The target is the probable serine/threonine-protein kinase At5g41260, from Rosaceae, possibly just one domain of it.

Target sequence: MWTDQMQETLDSKKKGDSAFKHKDFRTTIECYSQFIDVGTMVSPTIFARRGLSYLMNGMPQEALNDATQAQVISPTWHIASYLQAAALSALGNGQ

Starting binder sequence: QKSEKEEMIEAIRFMIRELEKLIKELKKKLKEAEKSDDGDEVEELEDDIYVLRLLIEVYRRLIKKLKKQ

Computed backbone of the complex, before any changes:
């Protein structure tokens, strides 16, 4: 049933939100990725949170991609700009 | 060449100082939102402050990595 898929999508976001607030960045990435794959409209906050979680897990290229998406959705949002700068710095320091 | 690492560290420290300023401004707005009993704004501001603190942690880790090189 179509409503079951929508409930699973909302559950993924809720699990991601909880994981993010508990600094469980691996779970955050998994849950938000499921939400993004199914969602038709995704807040720039979700991309920024997944991007930050990628950085905390040492995955700066993936973080840069998410920071870029957050900027596309909300071009004047300072958090996305700082996330992008952090990802670029980490890529330049990837030794 | 030896100043290149130092220049990057200073750029990151500048970003941290800017994030700390933003957190201060958000904390002022948080107090006003609490006085207004605007629960949705309080939650949004608390989330923003939490994200900014994590960004500062990322930047501090980057400085540590640069100093180990």
């Amino acid at each position: 049933m179509w409503t079951d898929q929508m409930q699973e999508t909302l559950d993924s976001k809720k699990k991601g939100d909880s994981a993010f607030k508990h600094k469980d960045f691996r779970t955050t990435i998994e849950c938000y990725s499921q939400f993004i794959d199914v969602g038709t409209m995704v807040s720039p906050t979700i991309f920024a949170r997944r991007g930050l979680s990628y950085l905390m897990n040492g995955m700066p290229q993936e973080a840069l991609n998410d920071a870029t998406q957050a900027q596309v959705i909300s071009p004047t949002w300072h958090i996305a700009s700082y996330l992008q700068a952090a990802a670029l710095s980490a890529l330049g320091n990837g030794q | 060449q030896k100043s290149e690492k130092e220049e990057m560290i200073e750029a990151i420290r500048f970003m941290i100082r800017e994030l700390e300023k933003l957190i201060k401004e958000l904390k002022k707005k948080l107090k006003e939102a609490e006085k207004s009993d605007d629960g949705d704004e309080v939650e949004e501001l608390e989330d923003d402050i939490y994200v900014l603190r994590l960004l500062i942690e990322v930047y501090r880790r980057l400085i540590k990595k640069l100093k180990k090189q």

Every structure and outcome here is computed rather than measured, so any statement about binding is a prediction.

## Step 1: E34K

What happens when E34K reverses a charge in the binder's first helix?

The design ranks about the same, and the swap is not kept. Neither side chain makes steady contact with the target, which probably explains why either charge will do. Binder E18 loses its contact with target Y82 at no evident cost.

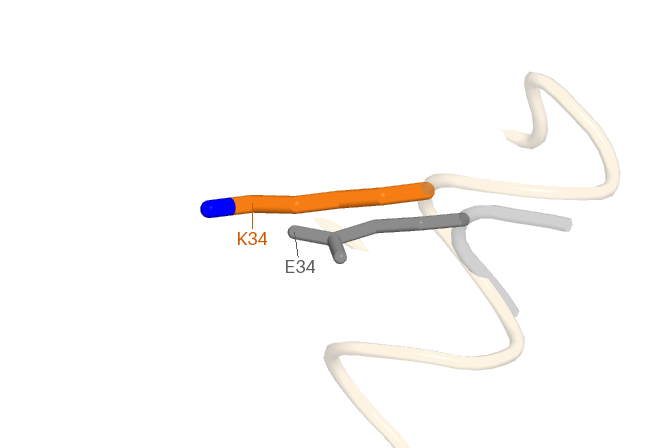
Close-up of E34K, with the old side chain gray and the new one orange; target residues, blue in these close-ups, are too distant to appear here. In every panel, a dashed line is a polar contact in that particular model; only those that persist from model to model count as bonds in the text.

## Step 2: E57N

How does the binder fare with E57N in its second helix?

It ranks worse, so E57 stays. The glutamate rests against target M56, while the shorter asparagine only grazes it. Even a charged side chain has a carbon stem that can cover a hydrophobic neighbor, and losing that reach may be the cost.

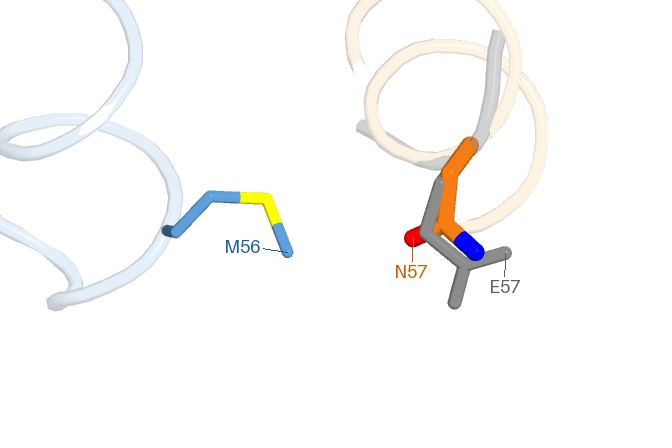
The E57N swap beside target M56.

## Step 3: L62P

What does L62P, farther along the second helix, do to the ranking?

The design ranks far worse and is dropped. Binder L62 lies against target A90, but with proline the complex has no reliably predicted arrangement. Proline lacks the backbone NH that a helix needs for hydrogen bonding, so it likely distorts the helix carrying most of the interface.

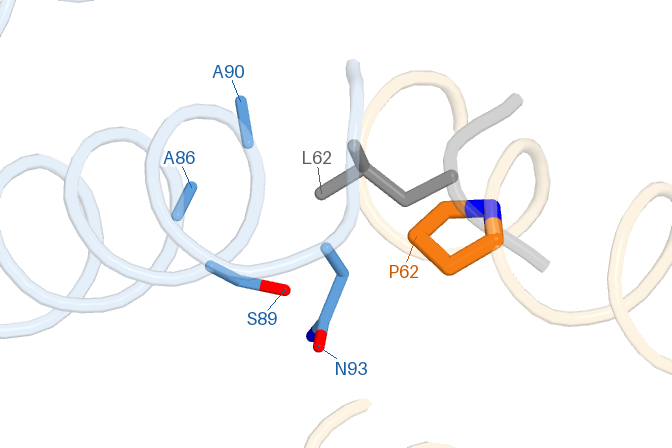
The L62P swap with target A86, S89, A90 and N93.

## Step 4: Y50E

Where does Y50E, an acid for an aromatic in the second helix, leave the design?

It ranks worse, and Y50 remains. The tyrosine lies against target F20, K21 and K23 and hydrogen-bonds to the backbone of F20 and K21. Glutamate trades all this for a salt bridge with K23. An exposed charge pair seems a poor substitute for a ring that both covers surface and makes hydrogen bonds.

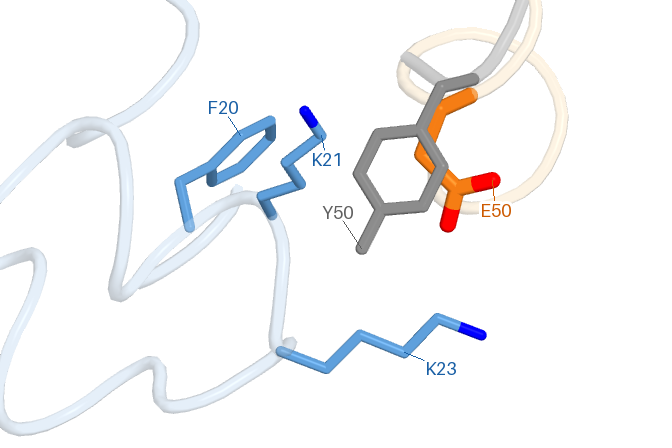
The Y50E swap with target F20, K21 and K23.

## Step 5: L22Y

What follows from placing an aromatic in the first helix with L22Y?

This version ranks better and becomes the best design so far. The leucine has no steady target contact, whereas tyrosine reaches target H78 and Y82, plausibly because its long, flat side chain suits these rings.

Other contacts shift too. Binder V51 gains target L52 and binder L62 gains target S89, while a few are lost, including the hydrogen bond from binder Y59 to the backbone of target Y82.

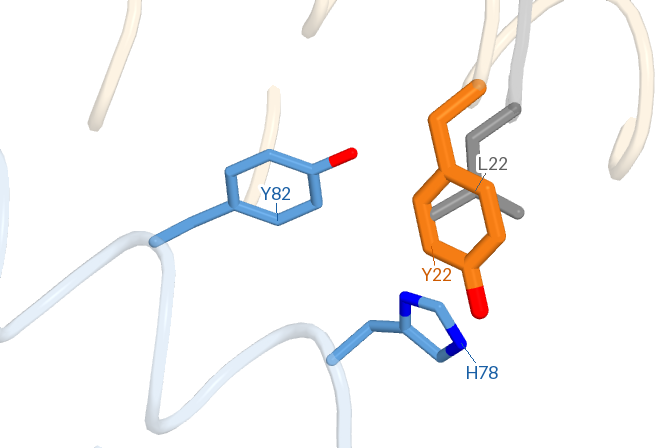
The L22Y swap with target H78 and Y82.

## Step 6: A11R

How does A11R, early in the first helix, compare with the best design so far?

It ranks better, and R11 is carried forward alongside Y22. Neither alanine nor arginine touches the target steadily, so the contacts do not explain the gain.

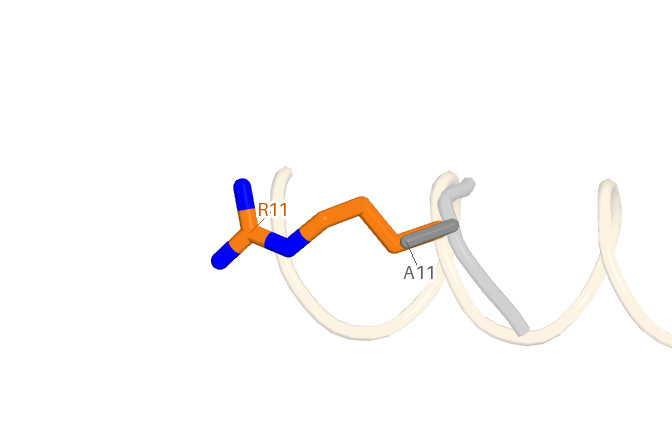
The A11R swap, with no target residue near enough to show.

## Step 7: D47A/D48S/L55F/R61Y

What is the combined effect of D47A/D48S/L55F/R61Y, all in the second helix?

The design ranks far worse, and none of the swaps is kept. Binder A47 cannot form the aspartate's salt bridge with target R49, S48 gives up target I79, and Y61 has no steady partner. Binder F55 retains target L52, Y82 and L83 and adds I79, but binder Y22 loses Y82.

The missing salt bridge and disturbed packing are both plausible causes, though this step cannot separate them.

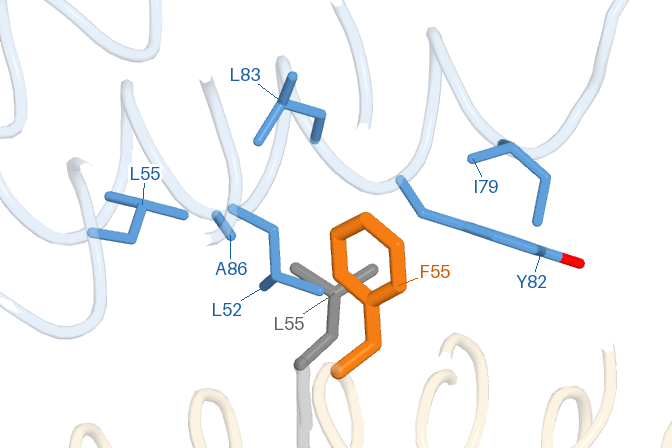
The L55F swap with target L52, L55, I79, Y82, L83 and A86.

## Step 8: E18D

Does shortening an acid in the first helix with E18D change the ranking?

It stays about the same, and E18 is retained. In the best design so far, the glutamate only brushes target Y82, and aspartate does likewise. There appears to be little here for a shorter side chain to lose.

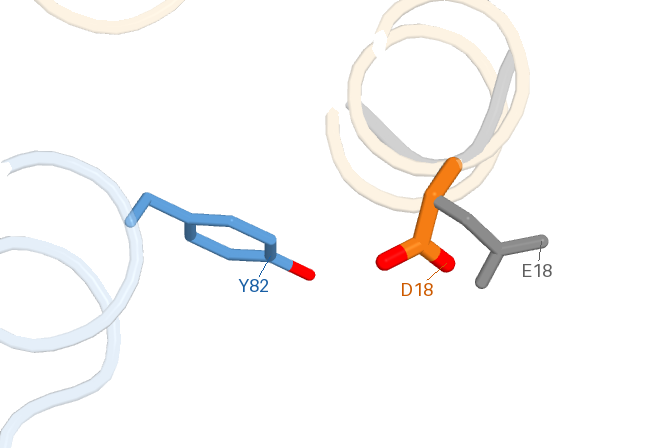
The E18D swap near target Y82.

## Step 9: D48N/L54Q/L55F/L66P

How does the second helix respond to D48N/L54Q/L55F/L66P?

The result ranks far worse and is set aside. Binder L54 fits against target F20, F25 and L52, but the polar glutamine holds only L52. Binder N48 loses target I79, P66 loses target N93, and F55 again adds I79.

Thinner hydrophobic packing and a proline near the helix end could both hurt, but no single swap can be blamed.

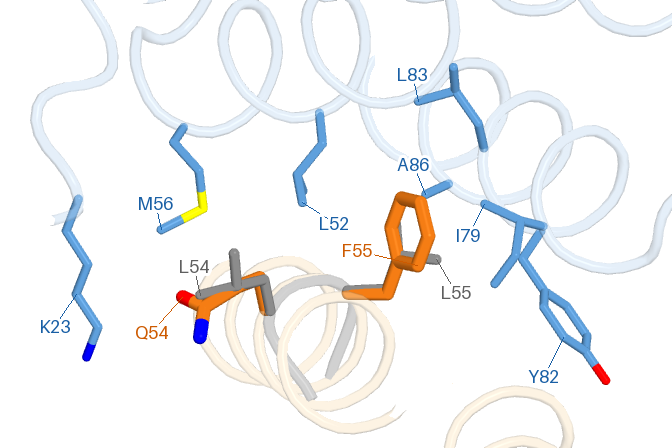
The L55F and L54Q swaps with target K23, L52, M56, I79, Y82, L83 and A86.

## Step 10: Y59G

What comes of removing a side chain from the second helix with Y59G?

The binder ranks worse, so Y59 stays. The tyrosine sits against target A86 and hydrogen-bonds to its backbone, while glycine makes no steady contact and is also a poor helix former. Binder M8 and I12 now reach target S89, and M15 reaches A86, but this apparently does not make up for the missing ring.

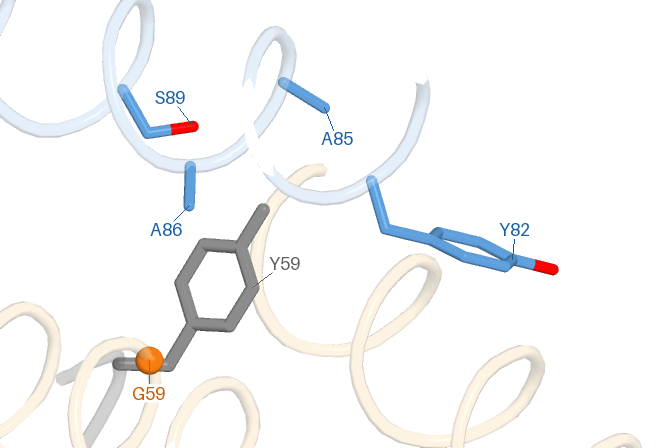
The Y59G swap with target Y82, A85, A86 and S89.

## Step 11: Y22I

Back in the first helix, how does Y22I compare?

It ranks worse, and the tyrosine is kept. Isoleucine still touches target H78 but loses Y82, and several nearby contacts revert to their starting pattern. With both leucine and isoleucine ranking below tyrosine, hydrophobicity alone seems insufficient. The likely advantage is a ring that spans both target residues.

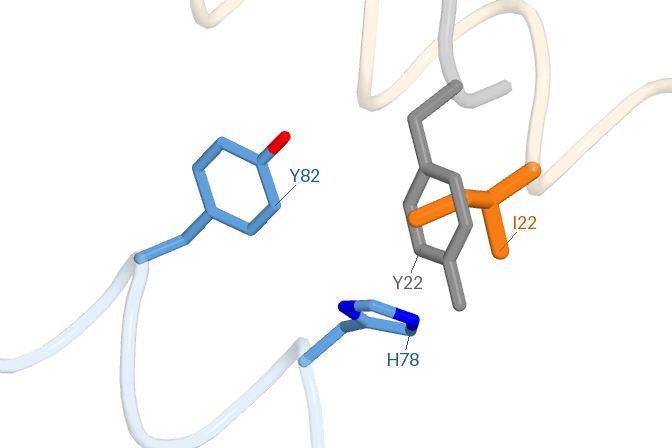
The Y22I swap with target H78 and Y82.

## Step 12: L19S/D47H/D48E/L62A

What happens when L19S/D47H/D48E/L62A alters both helices?

This combination ranks far worse and is discarded. Binder S19 scarcely reaches target Y82, which the leucine covered. Binder A62 keeps only a glancing contact with N93, where leucine lay across target S89, A90 and N93. Binder H47 replaces the salt bridge to target R49 with a hydrogen bond.

Binder E48 keeps target I79 and adds a hydrogen bond to W77, but any benefit is hidden within the group's result.

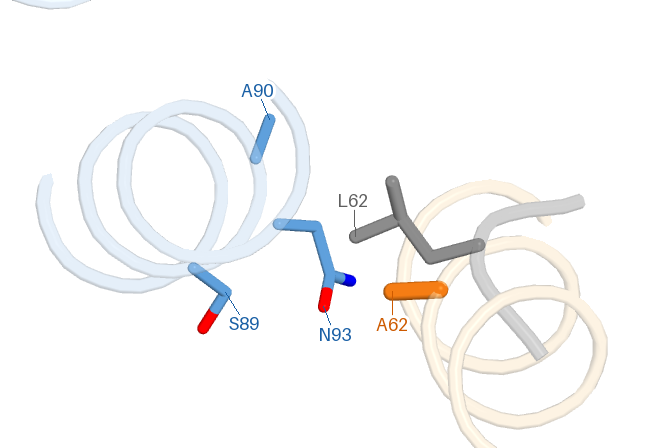
The L62A swap with target S89, A90 and N93.

## Step 13: I12Y/M15Y/V51M/V58I

How do the larger side chains of I12Y/M15Y/V51M/V58I, spread over both helices, fare?

Together they rank better, and all join the best design so far. Binder I12 has no steady contact, but Y12 lies against target S89 and N93, hydrogen-bonding to the S89 backbone and to N93. The longer, flexible M51 keeps the valine's contacts with target F20 and L52 and extends to W77 and I79.

Binder I58 touches target L55 and M56 just as valine does, and Y15 only skims target S89. The contacts point to Y12 and M51, but the credit belongs to the set.

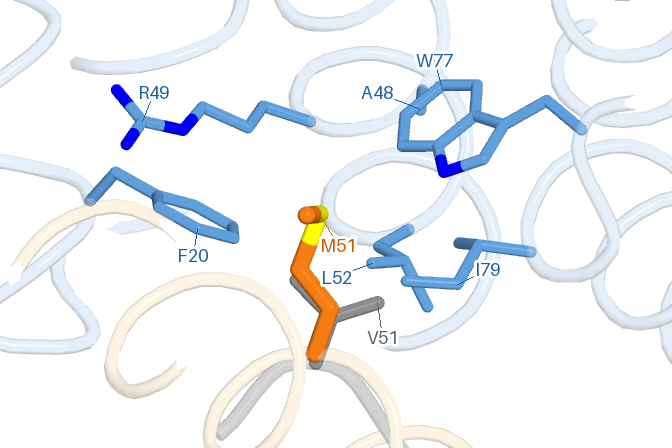
The V51M swap with target F20, A48, R49, L52, W77 and I79.

## Step 14: Q1S

What does Q1S do at the binder's N-terminus?

The ranking is essentially unchanged, and Q1 stays. Neither residue at this loop position has a steady target partner, so the indifference is unsurprising.

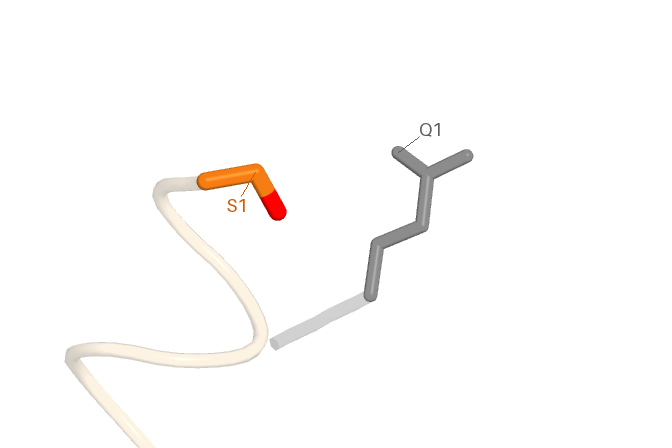
The Q1S swap, with the old binder laid onto the new pose and no target residue near enough to show.

## Step 15: D47G

How does the design respond to D47G in the second helix?

It ranks far worse, so D47 is retained. The aspartate forms a salt bridge with target R49, whereas glycine hardly touches R49 or F20. At the other end of the interface, binder Y12 rearranges its hydrogen bonding and binder M8 loses target N93.

Glycine may also loosen the helix. Still, the groups containing D47A and D47H lose the same salt bridge and also rank far worse, which suggests that the charge matters.

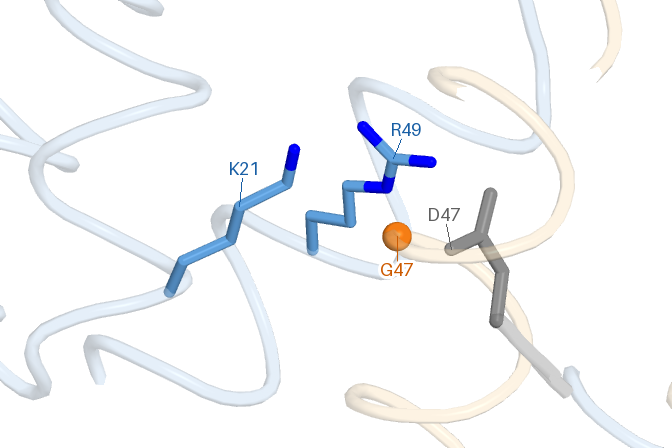
The D47G swap with target K21 and R49.

## Step 16: R61V

What is the effect of R61V, later in the second helix?

The design ranks about level with the best design so far, which keeps R61. Arginine leans on target M56 and valine has no steady contact. This contact seems dispensable, perhaps because binder I58 also covers M56.

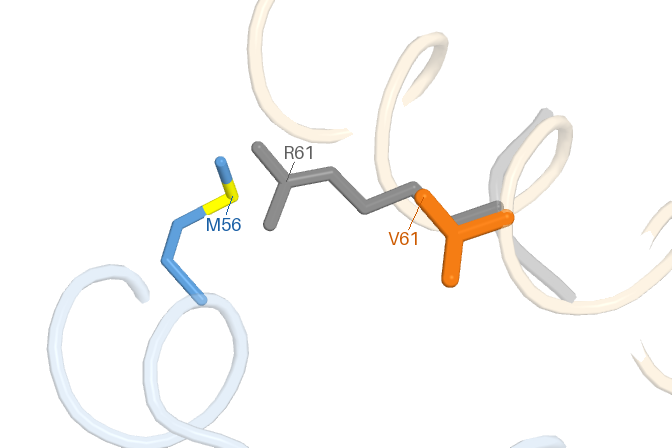
The R61V swap near target M56.

## Step 17: Y12M/D48M/L55Q/L66R

Where does Y12M/D48M/L55Q/L66R, involving both helices, place the design?

It ranks worse and is not carried forward. Binder M12 still touches target S89 but lacks the tyrosine's hydrogen bonds and its contact with N93. Binder Q55 keeps target L52 and Y82 but loses L83, putting a polar amide on a hydrophobic patch. Binder M48 only grazes target I79, while R66 preserves contact with N93.

The changes at binder positions 12 and 55 are reasonable suspects, though neither is tested alone.

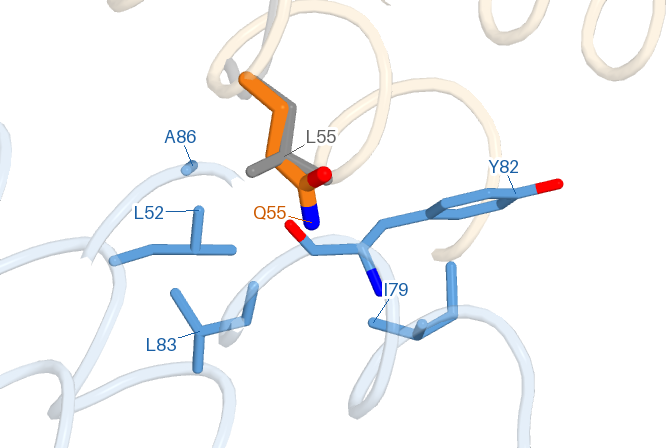
The L55Q swap with target L52, I79, Y82, L83 and A86.

## Step 18: L19E/E43D/L55R/L66F

What results from making L19E/E43D/L55R/L66F together?

The design ranks far worse and is dropped. No dependable binding pose emerges, so the new contacts cannot be read. Beforehand, binder L19 rests on target Y82, binder L55 on target L52, Y82 and L83, and binder L66 on N93, while E43 only brushes target K21. Forcing charges into the hydrophobic sites at positions 19 and 55 is a likely cause, but remains an inference.

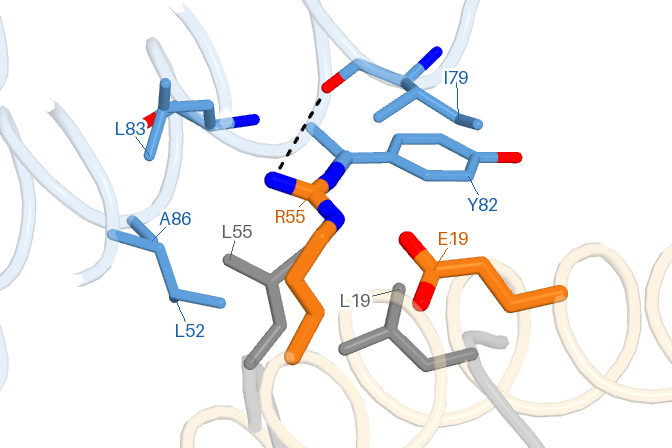
The L55R and L19E swaps with target L52, I79, Y82, L83 and A86.

## The resulting design

The best design overall comes from step 13 and carries A11R/I12Y/M15Y/L22Y/V51M/V58I. It ranks far better than the start, and its interface is predicted with confidence.

Final binder sequence: QKSEKEEMIERYRFYIRELEKYIKELKKKLKEAEKSDDGDEVEELEDDIYMLRLLIEIYRRLIKKLKKQ

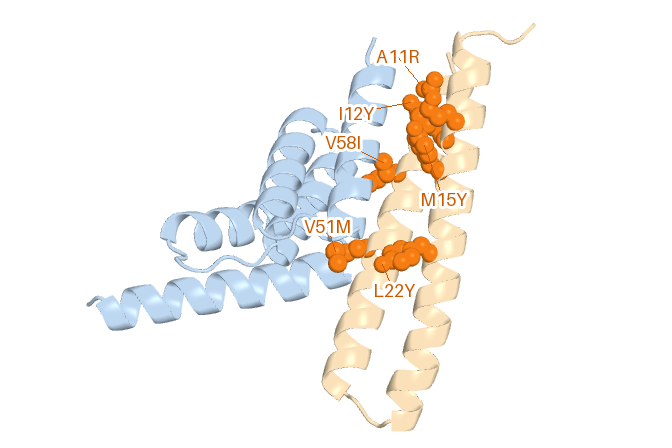
The whole final complex, with the target pale blue, the binder pale orange and the side chains that differ from the start as orange spheres.

## What this target wants

The predictions favor a hydrophobic face on the binder's second helix. Binder M51, L52, L54, L55 and I58 cover a patch that includes target F20, F25, L52, M56, I79, Y82 and L83, with binder L19 and L62 extending the packing. Support for this face comes mostly from contacts and grouped swaps.

Around it, the predictions favor an acid at binder position 47, facing target R49, and the reach of glutamate over asparagine at 57. Tyrosine suits position 22 against target H78 and Y82, position 50 by F20 and K23, and position 59 on A86. It probably also suits position 12, by target S89 and N93. Arginine is favored at 11 for reasons the contacts leave open, while positions 1, 18, 34 and 61 tolerate the swaps tried.

The predictions argue against proline or glycine in the binding helix, against losing the salt bridge to target R49 or the interface tyrosines, and, less directly, against polar or charged side chains at binder positions 19, 54 and 55.